A lone phenylalanine stands out on the surface we are looking at, the only aromatic side chain in a helical site rich in glutamine and methionine. It belongs to our target, prefoldin subunit beta from Methanosphaera, and facing it is an 80-residue minibinder made of two helices and a loop.

Here is the target: MPQNIQEQLNQFQQVQQQAQSIAMQKQTLTLQINESKKALDELSKTADDQDVYKTAGPLLIKTTKTDSEADLKDSIEMLEIRQKTIEKQEKRITGKLEELQKNLQEAMSQMKQ

And here is the starting binder: DDELEEALMQLLRSLFQSVKIFAENVERLAERLERRRQNGDDDEDDDRILLQIIADDLKNIGSTIRFIIVILSFLASQSS

Computed backbone of the complex, before any changes:
Amino acid sequence: MPQNIQEQLNQFQQVQQQAQSIAMQKQTLTLQINESKKALDELSKTADDQDVYKTAGPLLIKTTKTDSEADLKDSIEMLEIRQKTIEKQEKRITGKLEELQKNLQEAMSQMKQ
Amino acid sequence: DDELEEALMQLLRSLFQSVKIFAENVERLAERLERRRQNGDDDEDDDRILLQIIADDLKNIGSTIRFIIVILSFLASQSS
């Protein structure tokens, strides 16, 4: 097999593995953001004096609605920043895959002559 | 020749993993829809998010299949 096609196949496999990893990270972030937003929504429906608890490893620690809302909002903001970063990486890796597909098709067409 | 066959095998393994992830996400959707029917839990945003994830899984499968087709087309042309 020609060296040029071997190099492009190797590069494609590396980029494809990166694309799969990025897709999985995106799925995890999307689910985490949705879960945090649902928790914040449920918390907004509770009374201000209602007992609120959070987990800390094996412990359940009493906290307040106000502190919990602040913590959730901060977490959502951080996760959304990460989401923007992963979405940029996804666009970049998808564009690279399309380029590699075209280059591979061209290289294989030239071998048929 | 052995390198082209190894590349094809690696693409097939990647396709299998992508199909497995797709199937797992489809099962999640089916379970969520069954819980909604039984419990009346109604959160269309969760369904929409999961459908987006499934659509992304299908795009990854399609991309992998296209590369497999390119390699198979090349192999077919070499046999003539």

Every structure and outcome you will hear about is a computer prediction, with nothing measured. Each candidate is built on the best design so far, which I call the baseline, and compared with it. Substitutions are always in the binder.

We begin with D56G, in the second helix, where the aspartate forms a salt bridge with target K26 but also sits near the like charge of E90. This variant is predicted to bind less tightly than the baseline. It has no reliable placement on the target, so we cannot read new contacts. Glycine tends to loosen a helix, which may matter more than either charge.

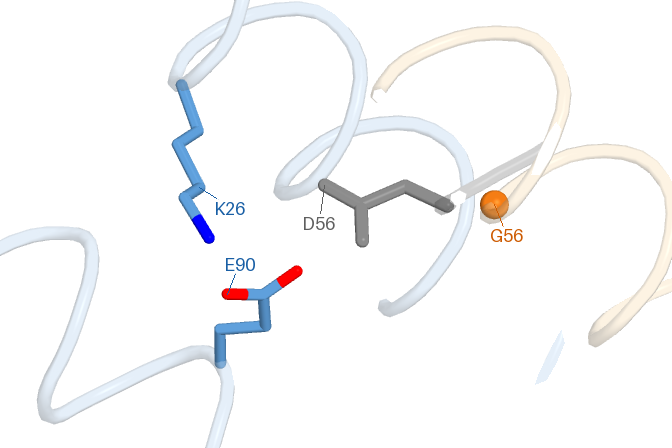
D56G beside target K26 and E90, with the old side chain in gray, the new in orange and target residues in blue. Only one of the repeated predictions is pictured each time, with dashes for its possible hydrogen bonds; the text goes by what most predictions agree on, which may be fewer bonds.

Next comes L4Q+D43T. L4, in the first helix, rests against target M1, and D43, in the loop, only grazes target K38. The pair is a predicted loss for binding, and the complex becomes uncertain. We have given up both a greasy contact and a negative charge, and either could be responsible.

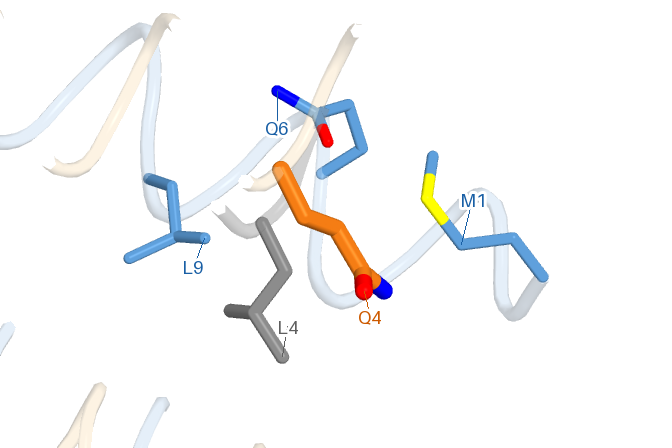
L4Q with target M1, Q6 and L9.

Now take N25Y, at a first-helix asparagine that just reaches target Q27. On this prediction, it would make binding weaker. No convincing arrangement emerges. Perhaps a small polar side chain suits this spot better than a bulky ring, though so faint a contact explains little.

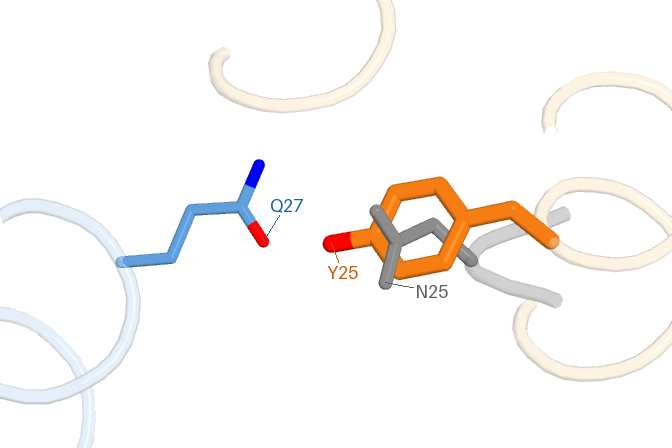
N25Y, laid onto the baseline pose, with target Q27.

N25E+F67W changes that asparagine again, along with a second-helix phenylalanine nestled among target F12, L100 and Q101. The binder is now expected to bind less readily, and its position is unresolved. Tryptophan may be too large for that patch, but the new charge near target Q27 could equally be at fault.

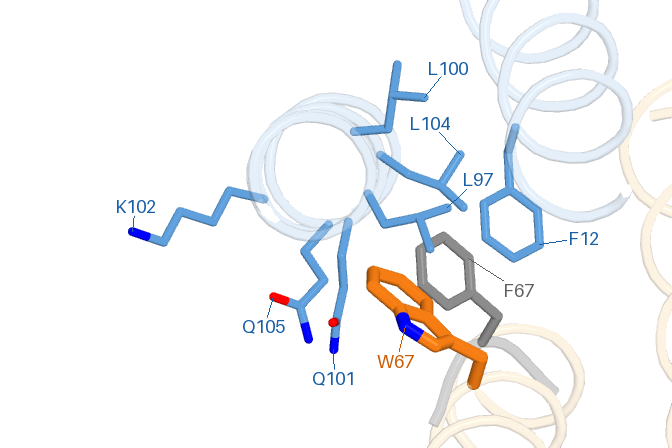
F67W, laid onto the baseline pose, with target residues including F12, L100, Q101 and L104.

In S18R+N25A, we replace a first-helix serine that hydrogen bonds to target Q20, and again the asparagine near Q27. My guess from the prediction is that this weakens binding. There is no dependable pose to inspect. A long arginine would struggle to reproduce serine's short-range hydrogen bond, although the alanine may contribute too.

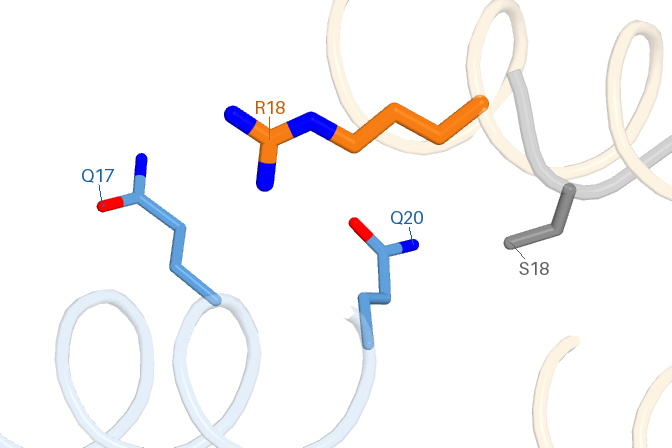
S18R, laid onto the baseline pose, with target Q17 and Q20.

R28E reverses the charge of a first-helix residue that merely brushes target L31. With it, the binder is predicted to rank below the baseline, and it finds no settled position. That marginal contact does not account for the result.

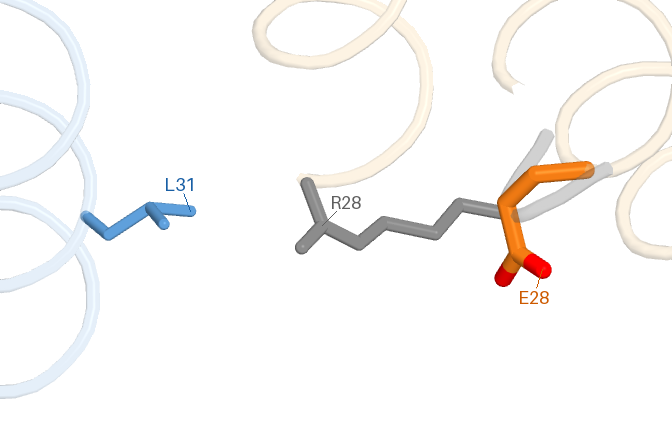
R28E beside target L31.

Consider N25L+D46F. N25 lies at the edge of target Q27, while D46, early in the second helix, hydrogen bonds to target N34 and lies against K38 in a salt bridge. This variant is predicted to hold the target less tightly, with no trustworthy pose. Both new side chains are hydrophobic and cannot hydrogen bond to their amide neighbours, which plausibly hurts, though we cannot divide the blame.

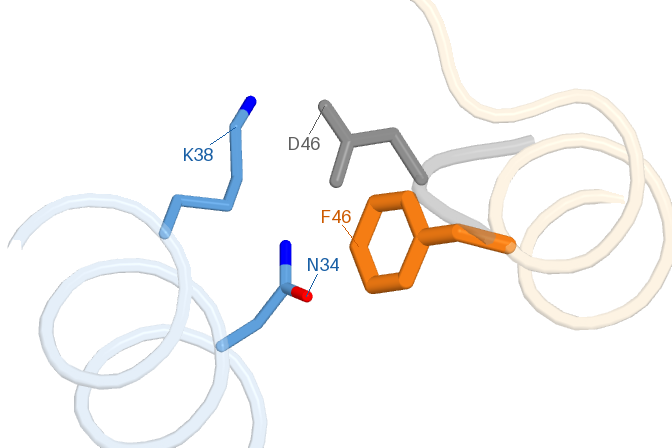
D46F, laid onto the baseline pose, with target N34 and K38.

D43K takes us back to the loop aspartate at the fringe of target K38. It is a computed loss for binding, and the placement is again doubtful. Putting one lysine near another probably turns a weak attraction into repulsion.

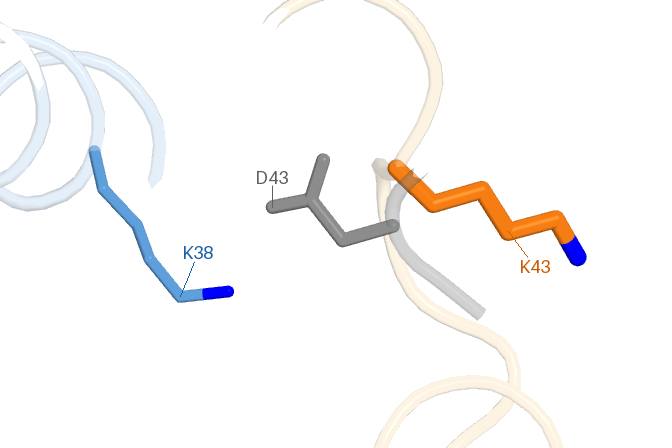
D43K beside target K38.

What about D43Q, a neutral amide in place of that same aspartate near target K38? On this prediction, binding would be weaker, with no well-defined complex. Glutamine brings no repulsion, so I infer that the negative charge itself is useful.

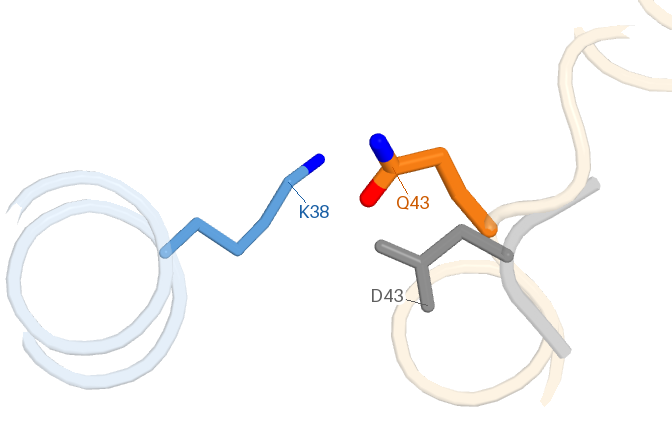
D43Q, laid onto the baseline pose, with target K38.

L11R+D43E lengthens the loop acid near target K38 and replaces a first-helix leucine that leans on target F12. The binder is expected to engage the target less readily, and no firm pose appears. Since the loop keeps its charge, I suspect the arginine facing an aromatic, nonpolar patch, but the glutamate is not tested alone. None of the candidates so far is carried forward.

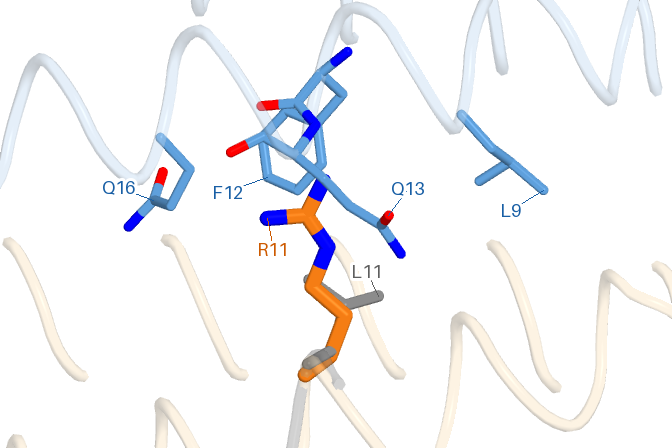
L11R, laid onto the baseline pose, with target L9, F12, Q13 and Q16.

We turn to Q10N+D46T. Q10, in the first helix, lies against target Q13, and D46 has its hydrogen bond to target N34 and its salt bridge with K38. My reading of the prediction is that the pair greatly strengthens binding, and it becomes the baseline.

N10 now hydrogen bonds to target Q13, while T46 keeps the bond to N34 and lets go of K38. Elsewhere, binder R32 no longer sits near the like charge of K38, and the links from binder D56 to target K26 and from binder T64 to target Q16 disappear. So the salt bridges at positions 46 and 56 are dispensable here. Compact polar side chains may let the helices seat better, but neither substitution can claim the credit alone.

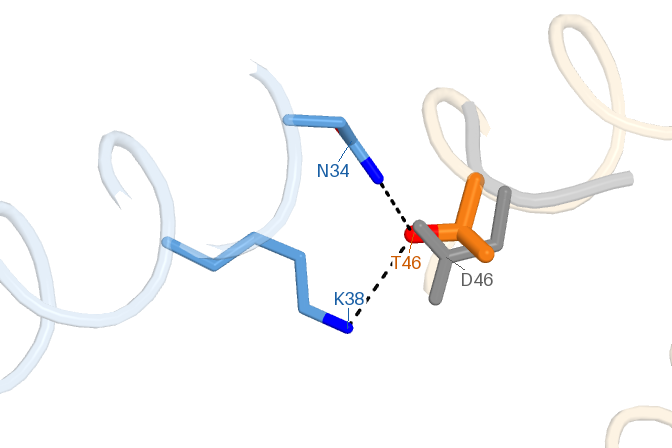
D46T with target N34 and K38.

D45E lengthens a second-helix aspartate that scarcely meets target N34. The binder is predicted to rank alongside the baseline, which we keep. Glutamate makes the same glancing contact, so the extra length seems to offer nothing.

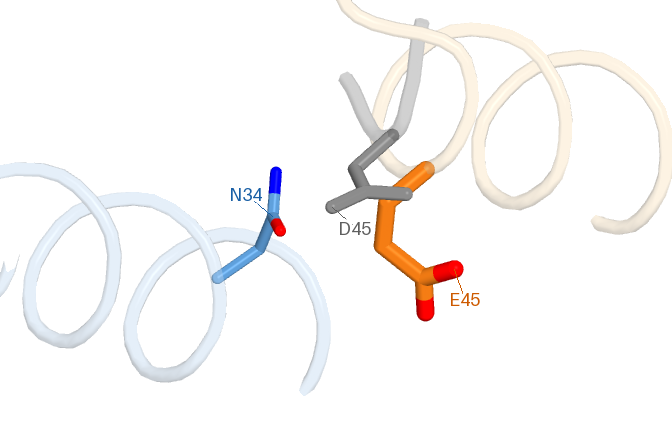
D45E beside target N34.

D57N removes the charge from a second-helix aspartate that hydrogen bonds to target Q27. This variant is predicted to bind more tightly than the baseline, and takes its place.

Interestingly, N57 only skims target M24 and Q27, and the new contacts form along the first helix. Binder L4 reaches target M111, S14 trades a backbone hydrogen bond with Q20 for a bond to Q16, and I21 moves from M24 to Q20, while E3 stops resting on Q6. Perhaps a neutral amide is easier to accommodate on this uncharged stretch, allowing the binder to resettle.

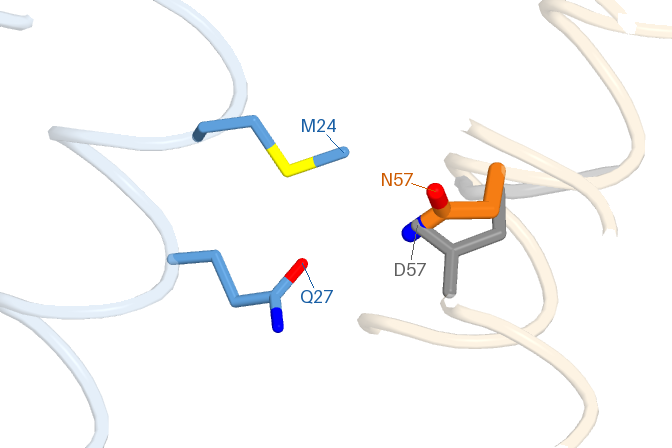
D57N with target M24 and Q27.

F16A trims a first-helix phenylalanine that has no lasting contact with the target. It is predicted to be binding-neutral, and the baseline stands. Alanine makes no steady contact either, which suggests this position is outside the interface.

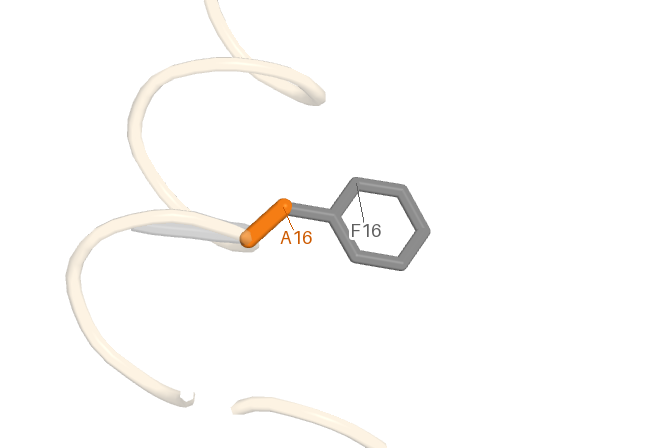
F16A, with no target residue near enough to be drawn.

Now L4A+F67K. In the current baseline, L4 rests on target M111, and F67 sits among target F12, Q101, L104 and Q105. On this prediction, the pair would make binding far weaker. The binder adopts a different pose, in which neither new residue stays in touch with the target. Swapping a well-packed ring for a charge is the likelier cause, but shortening the leucine also removes a hydrophobic contact.

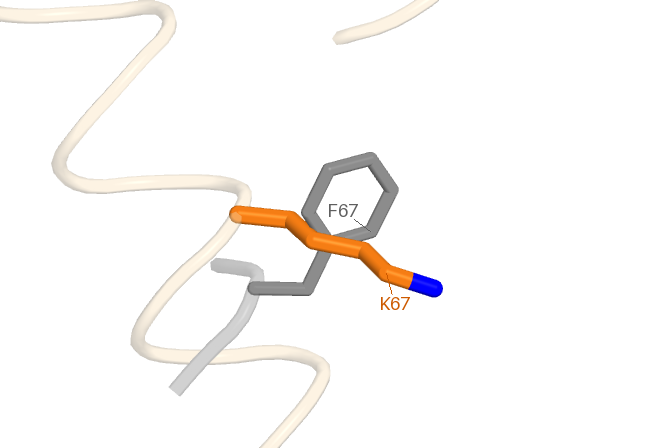
F67K, with the old binder laid onto the candidate's pose and no target residue near enough to be drawn.

V70I enlarges a second-helix valine lying against target Q105. The binder is expected to bind much as before, so we keep the valine. Isoleucine meets the same glutamine, and its extra carbon apparently finds nothing more to grip.

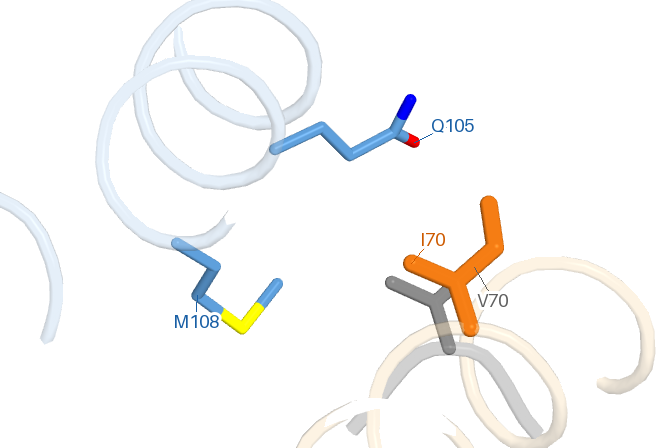
V70I with target Q105 and M108.

R36D reverses the charge of a first-helix arginine that sits close to the like charge of target K38. My guess from the prediction is that it sharply weakens binding. D36 makes no stable contact, let alone a salt bridge. Binder L4 leaves target M111, and I21 and F22 leave Q20, while E3 regains Q6 and S14 bonds to Q20. The local contacts do not explain this. Possibly another acid beside the very acidic loop disturbs the binder's own shape.

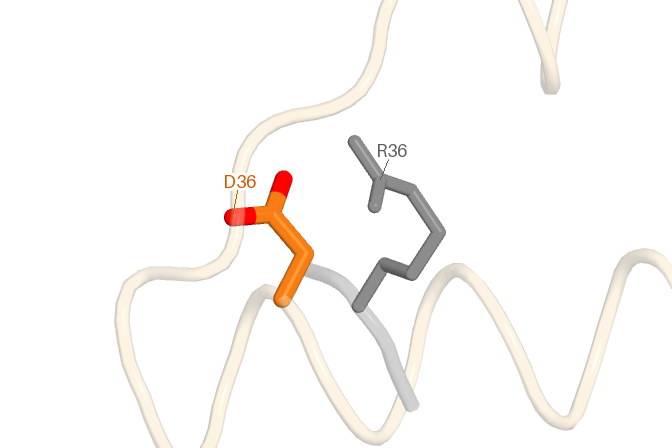
R36D, with the old binder laid onto the candidate's pose and no target residue near enough to be drawn.

S73D puts an acid late in the second helix, where serine just grazes target K112. With it, the binder is predicted to rank level with the baseline, so it is not kept. D73 does form a salt bridge with K112, and binder L15 picks up target Q16. Water competes well for exposed charges, which may be why the bridge adds so little.

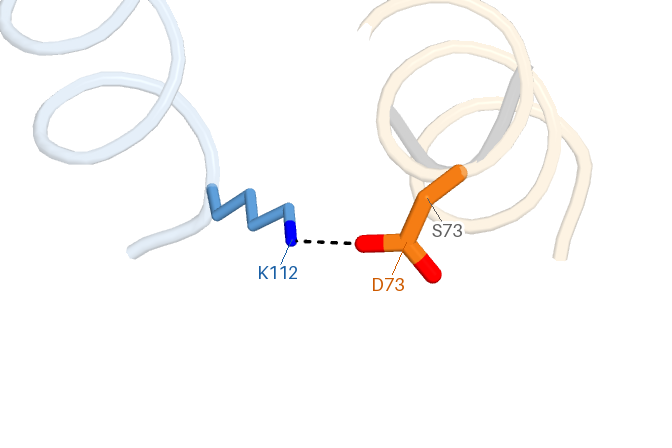
S73D beside target K112.

D43A revisits the loop aspartate, which in this baseline lies against target K38 and forms a salt bridge with it. The variant is predicted to bind far less tightly. Alanine loses touch with the target and the pose shifts. Binder L4 comes off target M111, and I21 and F22 come off Q20, as E3 returns to Q6 and I21 to M24. Together with the lysine and glutamine results, this suggests that the loop's negative charge helps keep the whole binder in register.

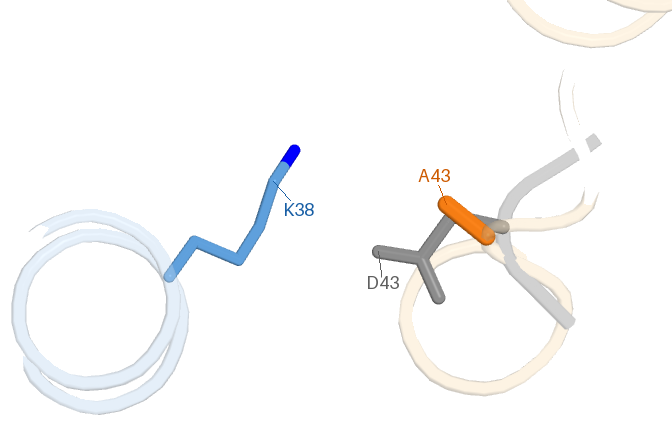
D43A beside target K38.

That leaves Q10N+D46T+D57N as the best design overall, predicted to bind far better than the start and with a confidently modelled interface.

Here is its sequence: DDELEEALMNLLRSLFQSVKIFAENVERLAERLERRRQNGDDDEDTDRILLQIIADNLKNIGSTIRFIIVILSFLASQSS

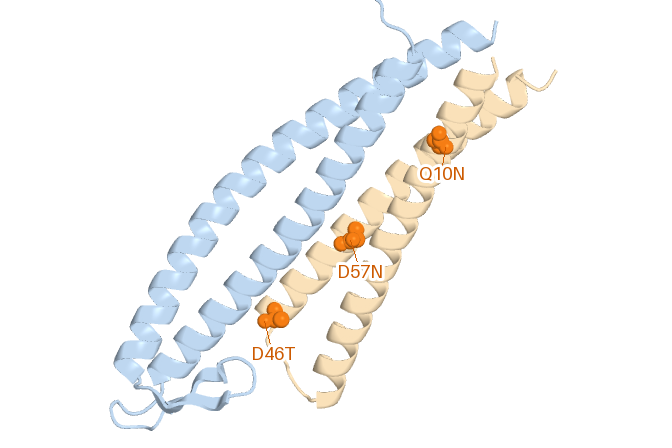
The final complex, with the target in pale blue, the binder in pale orange and the side chains that differ from the start as orange spheres.

So what does this target want? At one end, the predictions favor hydrophobic side chains. Binder L11 and F67 meet target F12, with F67 also reaching L104, while binder L4, L8 and F74 cover the methionines M108 and M111. Candidates that put a charge at 11 or 67, or tryptophan at 67, fare worse, though always with a second substitution present.

Along the middle, the predictions favor small, neutral, polar side chains facing the target's amides. Binder N10 bonds to Q13, S14 to Q16, S18 to Q20, N25 to Q27 and T46 to N34, and asparagine is preferred to aspartate at 57. Binder I21, F22, I49 and I53 add packing around them. Every candidate that replaces N25 does worse.

At the other end, they favor an aspartate at binder position 43 facing target K38, and keeping arginine at 36 despite the like charge nearby. They argue against reversing the charge at 28 or 36, and against glycine at 56. And they advise judging each salt bridge in its setting, since the one at 43 appears to matter greatly, the one at 46 can go, and a new one at 73 makes no evident difference.